The target, a bacterial protein containing a polymerase nucleotidyl transferase domain: MVEGVLTMQEKELKIIERFKNLVSQKVKIYELRIFGSRVRGNATEESDLDVFLVVYRLDHSTEKYISDCAWEAGFPEDIIIIPVTISLDTLRNSPIRESVFIKNVYREGIAV

The starting binder, a nanobody numbered sequentially along its chain: EVQLVESGGGLVQAGGSLRLSCVASGISIDHAHLAWYRQPPGNERDWVATIIAYITEYADSVKGRFTVSRDNAKNTLYLQMNSLEPEDTATYYCWDYYSGIWGQGTLVTVSS

Folding the sequences together gives this model.
């Protein structure tokens, strides 16, 4: 292993992979996208890592598990992961699918 | 076991303001998917606002006048309603997407 500081982008991608792997142990993921300042290129080291997560089934226990995974994946790297999680049903069948937020995530977000 | 209790409704003059509260029990509102709906007299229930994690969205009819927020320490969701108009008269309901549970509602009457 080369002794060096991982770049912010490489560090972020490794954290997201860890997060995705942790979540996948109990939750079936439909889609994961990174969005926000880190996608637009104006992030700092202190910026949160914004993640949009679509899962097949979502309830309070699953939401807590995902939140715990976000904390576990980000804590060792001193990065806060902010997951915004919805179910596939919500994405397809609710009025929120037409929100500015959802439209922007699909226009600007990066699938991982 | 999930319970949502709305309060803060009442009679207010047009142009006035009210803040509604929705106290949750049996769940944590932190990062939850919560919404406000309203049912005008004799009409269907209409979506007002949604909060998912830190993301908020509003119906066009209330944008700029209403603000949703939460206080995690009090496990309470708020709806701040400003510049109230007679057409805002309705019973306001808090809704938890994950459990499907509604509160019992709080009546807001806006007089001219």
């Amino acid at each position: 292993m080369v002794e060096g500081v991982l770049t912010m982008q490489e560090k972020e991608l490794k954290i997201i992979e860890r997060f995705k792997n942790l979540v996948s142990q109990k939750v079936k993921i439909y889609e994961l996208r990174i969005f926000g300042s880190r996608v637009r290129g104006n992030a700092t080291e202190e910026s949160d890592l914004d993640v949009f997560l679509v899962v097949y089934r979502l309830d309070h226990s699953t939401e807590k598990y995902i939140s715990d995974c976000a904390w576990e994946a980000g804590f060792p790297e001193d990065i806060i992961i902010i997951p915004v999680t919805i179910s596939l049903d919500t994405l397809r069948n609710s009025p929120i699918r037409e929100s500015v937020f959802i439209k922007n995530v699909y226009r600007e977000g990066i699938a991982v | 076991e999930v319970q949502l209790v709305e309060s803060g409704g009442g009679l207010v003059q047009a142009g006035g303001s009210l803040r509604l509260s929705c106290v949750a029990s049996g769940i944590s509102i932190d990062h939850a998917h919560l919404a406000w709906y309203r049912q005008p007299p004799g009409n269907e229930r209409d979506w007002v606002a949604t909060i998912i994690a830190y993301i908020t969205e509003y119906a066009d009819s209330v944008k700029g006048r209403f603000t949703v927020s939460r206080d995690n320490a009090k496990n309470t969701l708020y709806l701040q309603m400003n510049s109230l108009e007679p057409e805002d008269t309705a019973t306001y309901y808090c809704w938890d997407y994950y459990s499907g549970i509604w509160g019992q509602g709080t009546l807001v009457t806006v007089s001219s």

The site on the target spanned strand residues Asp50 and Ile82 to Ile86, loop residues including Leu58, Asp59, Ile96 and Ser99, and helix residues His60, Glu63, Thr90 and Phe101. The nanobody's CDR2 lay against the strands and the nonpolar Ile96 and Phe101, while CDR1 and CDR3 met the more polar surfaces around His60 and Thr90. All structures and binding effects described here were computed, and none is an experimental finding.

The Y97D change in CDR3 increased predicted affinity. Tyr97 had hydrogen-bonded to the target's Ser87 and Thr90, whereas the shorter aspartate only grazed Thr90. These contacts did not explain the gain, although a small polar group may suit this hydroxyl-bearing edge better than a bulky ring. The mutant became the best design so far.

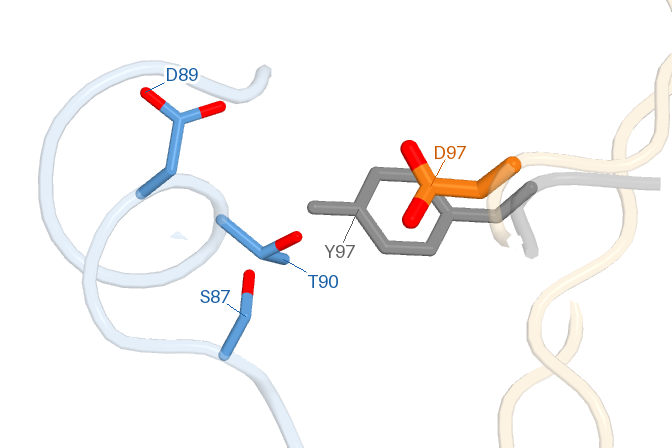
Y97D beside target Ser87, Asp89 and Thr90, with the old side chain in gray, the new one in orange and target residues in blue. These views use one predicted model apiece and draw its polar contacts as dashes; the discussion ignores those that don't recur across predictions.

Next door, D96N was computed to be strongly unfavorable. Asp96 had rested against the target's His60 and hydrogen-bonded to it, but asparagine made no lasting contact. Binder Asp97 gained hydrogen bonds to Ser87, while Tyr54, Glu57 and Tyr98 each lost an interaction. Because the amide is nearly the same size as the carboxylate, the negative charge was probably what suited the histidine.

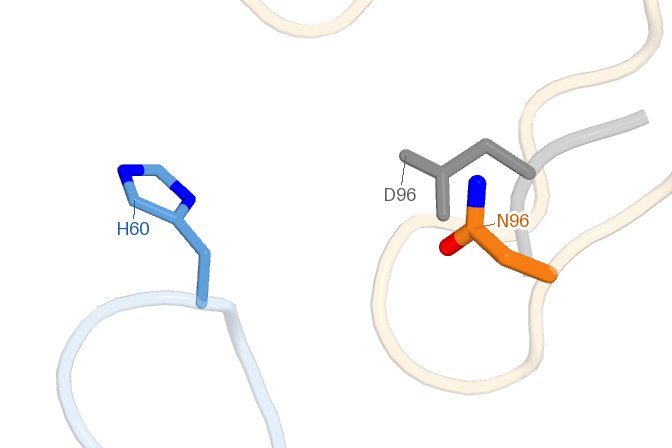
D96N with target His60.

In CDR2, I55S gave a much poorer predicted binder. Ile55 had lain against Val84 and Phe101 of the target, and with serine the complex could not be modelled reliably. A small hydroxyl side chain presumably could not cover these two nonpolar residues.

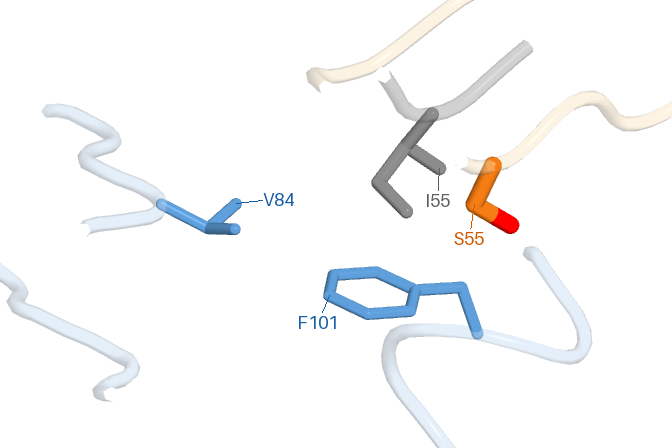
I55S with target Val84 and Phe101.

Predicted affinity decreased with Y54K. The tyrosine had done two jobs, hydrogen-bonding to the target's Asp50 and packing against Ile82 and Val84. Lysine formed a salt bridge with Asp50 but gave up the packing. The ion pair, which carries a cost in desolvation, apparently did not repay the loss of the ring.

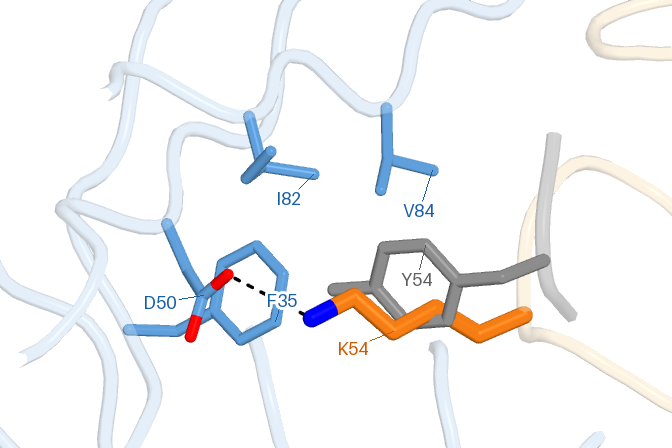
Y54K among target Phe35, Asp50, Ile82 and Val84.

The I52R change was predicted to destabilize the complex severely. Ile52 had nestled against the target's Ile86 and Ile96, and the arginine mutant yielded no dependable binding geometry. A long, charged side chain was probably hard to accommodate on this hydrocarbon surface.

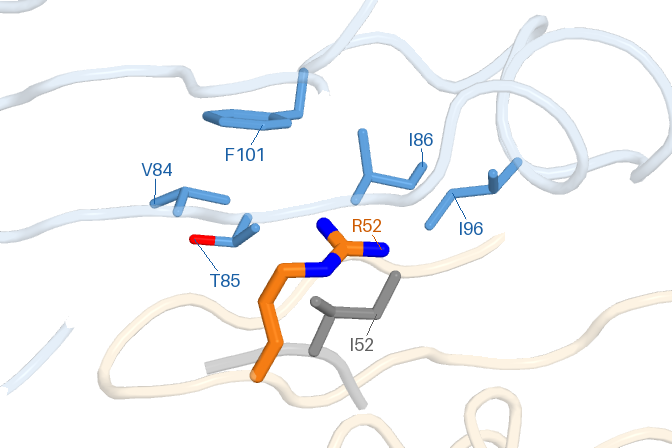
I52R near target Val84, Thr85, Ile86, Ile96 and Phe101.

Back in CDR3, Y98Q was expected to reduce affinity. Tyr98 had spread across the target's Leu58, Asp59, His60 and Glu63, with a hydrogen bond to Glu63. Glutamine kept that bond and added one to His60, but packed only against Asp59 and His60. Elsewhere, binder His33 gained contacts with Thr85 and Ile86, and Asp96 lost its packing against His60. A flexible polar side chain may have suited this patch less well than a ring, despite the added hydrogen bonds.

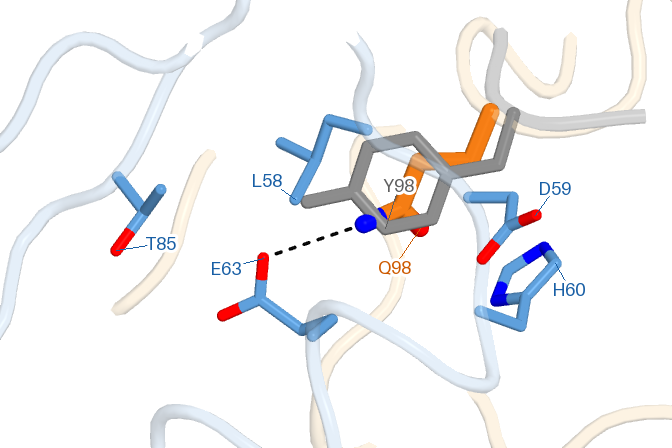
Y98Q with target Leu58, Asp59, His60, Glu63 and Thr85.

With I55A, predicted affinity fell sharply. Alanine still touched the target's Phe101 but no longer reached Val84, and binder Asp96 again stopped packing against His60. Taken with the serine mutant, this suggested that position 55 needed enough nonpolar bulk to span both target residues.

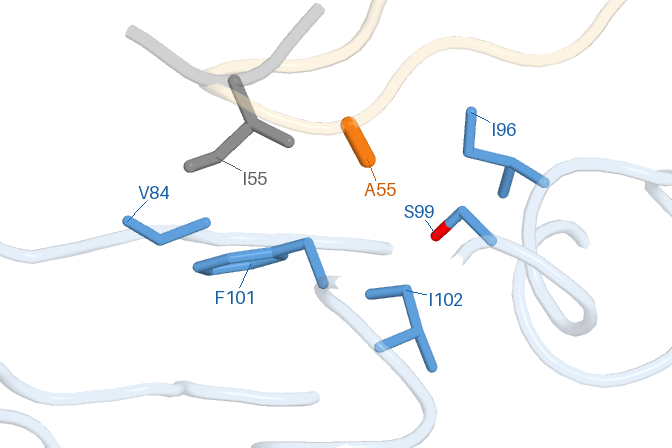
I55A among target Val84, Ile96, Ser99, Phe101 and Ile102.

The D96L mutant was a far poorer predicted binder. Leucine cannot make the aspartate's hydrogen bond, and it kept no stable contact with the target. In CDR2, Tyr54 gained packing against Asp50, but both it and Ile55 lost Val84, and Glu57 lost Ile96. Neither an amide nor a hydrocarbon had replaced Asp96, which strengthened the case for a carboxylate beside His60.

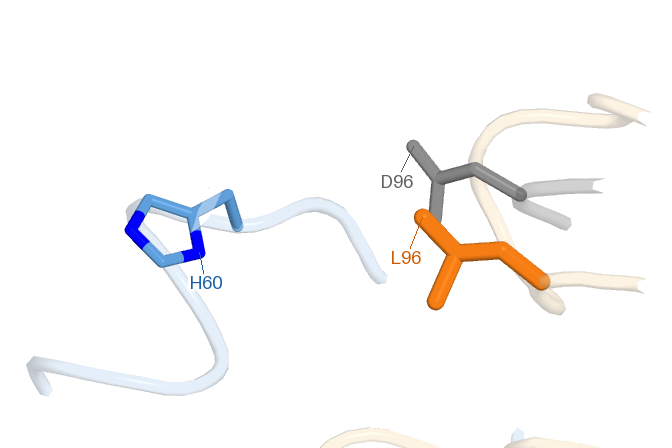
D96L with target His60.

Together, A53D and D97N left predicted affinity essentially unchanged. Ala53 in CDR2 had only brushed the target's Pro83 and Val84, whereas aspartate packed against Val84; Asn97 lost the faint contact with Thr90. Binder Tyr54 traded Asp50 and Ile82 for Phe101, and Ile55 picked up Ile96. Gains and losses may have cancelled, but the two changes could not be judged separately, and neither was kept.

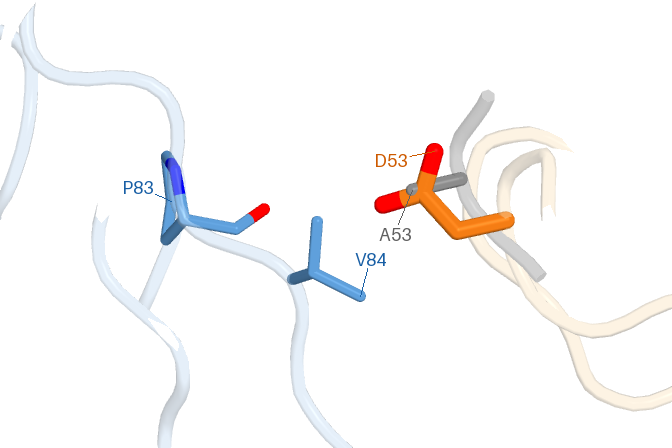
A53D, one of the two changes, with target Pro83 and Val84.

In CDR1, I27L was computed to be unfavorable. Both isomers packed against the target's His60, so the contacts offered no explanation. The different branching of leucine may have altered the fit or the shape of the loop.

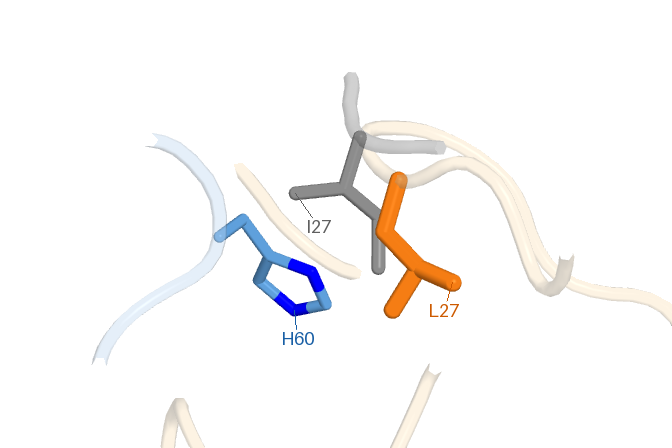
I27L with target His60.

The paired CDR2 changes I52L and E57L were predicted to stabilize the complex. Where Ile52 had touched the target's Ile86 and Ile96, leucine touched Val84 and Ile86. Leu57 retained the glutamate's contacts with Ile96 and Ser99 without bringing a charge to them, and Trp47 of the binder's framework now met Ile96. A more continuous hydrophobic surface plausibly accounted for the gain, though neither change could be credited alone. Both joined Y97D in the best design so far.

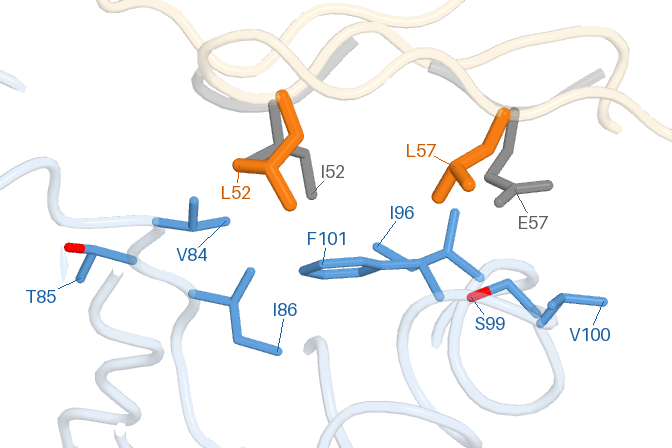
I52L and E57L against target Val84, Thr85, Ile86, Ile96, Ser99, Val100 and Phe101.

Combining A32D with I55E greatly decreased predicted affinity. Ala32 in CDR1 had been at the fringe of the target's His60, and Ile55 had covered Val84 and Phe101; no trustworthy complex emerged for the mutant. A carboxylate facing that nonpolar pair was the likelier cause, given the earlier results at position 55, but Asp32 may have contributed.

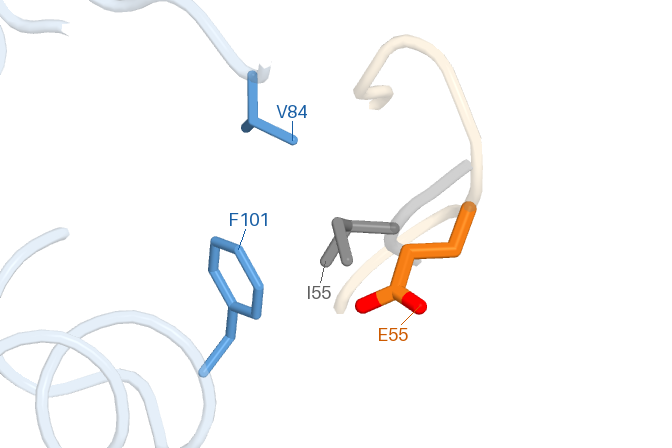
I55E, one of the two changes, with target Val84 and Phe101.

The H31G change in CDR1 was computed to be about neutral. His31 had leaned on the target's Glu63, which glycine scarcely reached. That contact evidently contributed little, and the histidine was retained.

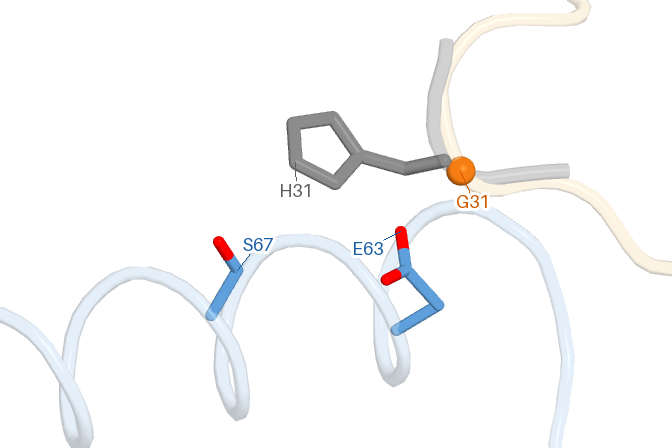
H31G near target Glu63 and Ser67.

Predicted affinity also held steady when Y98P was combined with S99T in CDR3. Proline kept the packing against the target's Asp59 and His60 but relinquished Leu58 and Glu63, while threonine, like the serine before it, hardly touched His60. Proline's nonpolar ring or its restraint of the loop may have made up for the smaller footprint, although the threonine's share was unknown. The pair was not carried forward.

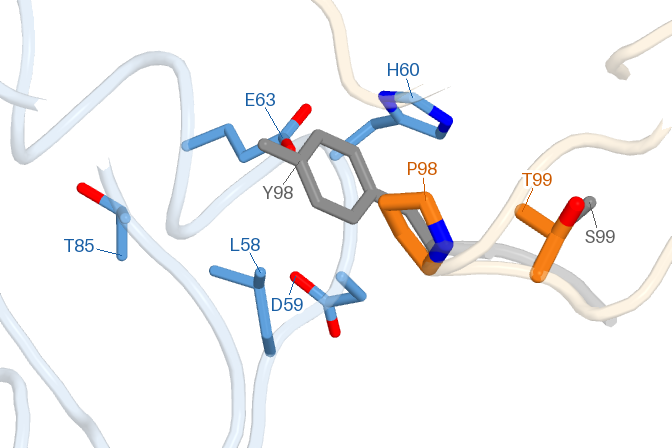
Y98P and S99T with target Leu58, Asp59, His60, Glu63 and Thr85.

The Y98W mutant was neither a better nor a poorer predicted binder. Tryptophan covered the same target residues as tyrosine: Leu58, Asp59, His60 and Glu63. The larger ring apparently found nothing more to gain, and Tyr98 stayed.

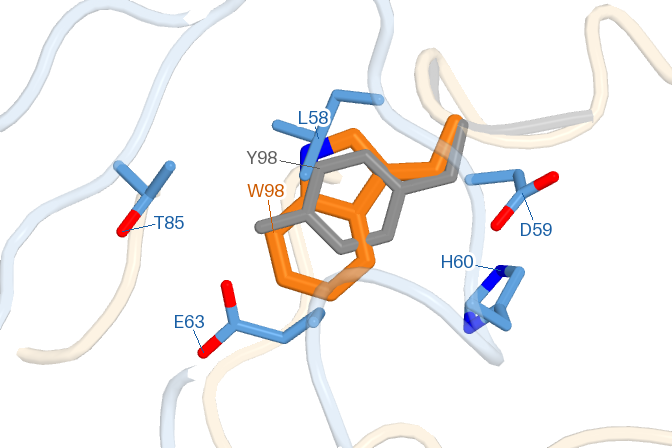
Y98W over target Leu58, Asp59, His60, Glu63 and Thr85.

In CDR1, H33N was expected to enhance affinity. His33 had by then only skimmed the target's Thr90 and Ile96, whereas asparagine hydrogen-bonded to the backbone of Thr85. Binder Leu52 also gained contact with Ile96. The compact amide probably matched a free backbone group on the strand and let the neighboring hydrophobic residues settle closer. This mutant became the best design so far.

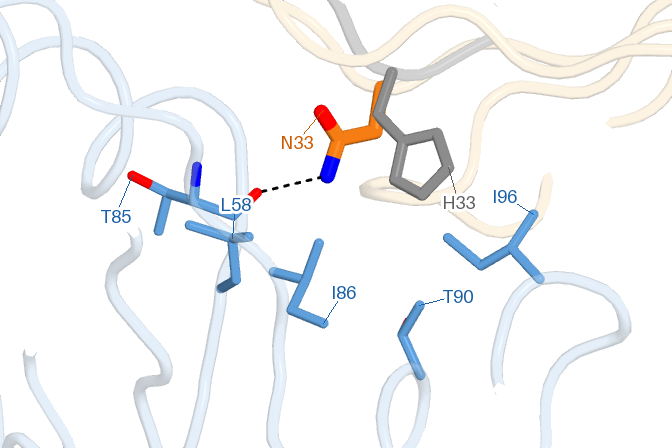
H33N among target Leu58, Thr85, Ile86, Thr90 and Ile96.

The H31F change made no appreciable difference to predicted affinity. Phenylalanine made only glancing contact with the target's Glu63, against which histidine had packed. As with glycine, the result suggested that position 31 was peripheral, and the change was not kept.

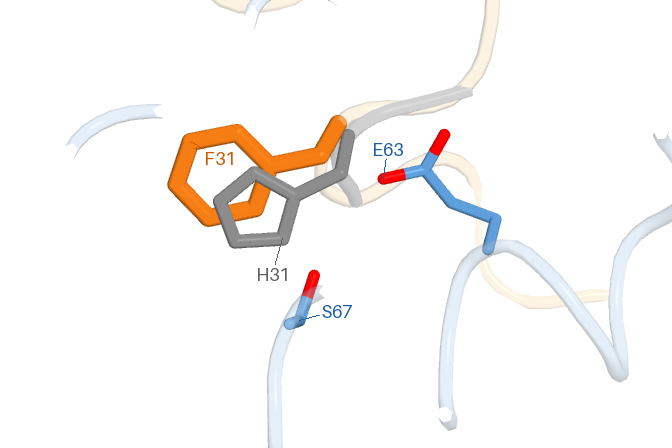
H31F near target Glu63 and Ser67.

The best design overall carried H33N, I52L, E57L and Y97D. It was a far better predicted binder than the starting nanobody, and its interface was modelled with confidence.

Its sequence: EVQLVESGGGLVQAGGSLRLSCVASGISIDHANLAWYRQPPGNERDWVATILAYITLYADSVKGRFTVSRDNAKNTLYLQMNSLEPEDTATYYCWDDYSGIWGQGTLVTVSS

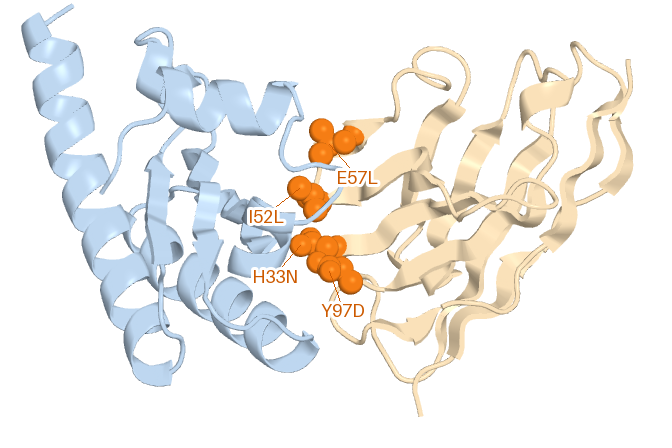
The whole final complex, with the target in pale blue, the binder in pale orange and side chains that differ from the start as orange spheres.

The predictions favored a binder that covered the target's Val84, Ile86, Ile96 and Phe101 with substantial nonpolar side chains: isoleucine at position 55 and leucines at 52 and 57, supported by Trp47 and Thr50. Beside them, Tyr54 offered both a ring for Ile82 and Val84 and a hydroxyl for Asp50. Around the target's His60, they favored a carboxylate at binder position 96, isoleucine at 27 and a ring at 98, where tyrosine and tryptophan served equally. Small polar residues were preferred at 33, where asparagine reached the Thr85 backbone, and at 97, where aspartate hydrogen-bonded to Thr90 in the final model. Position 31 was tolerant.

The changes to avoid, by the same predictions, were shrinking Ile55, placing a charge against the hydrophobic patch, removing the carboxylate of Asp96, and exchanging the tyrosines at 54 and 98 for flexible polar side chains, even when these brought a new salt bridge or hydrogen bond.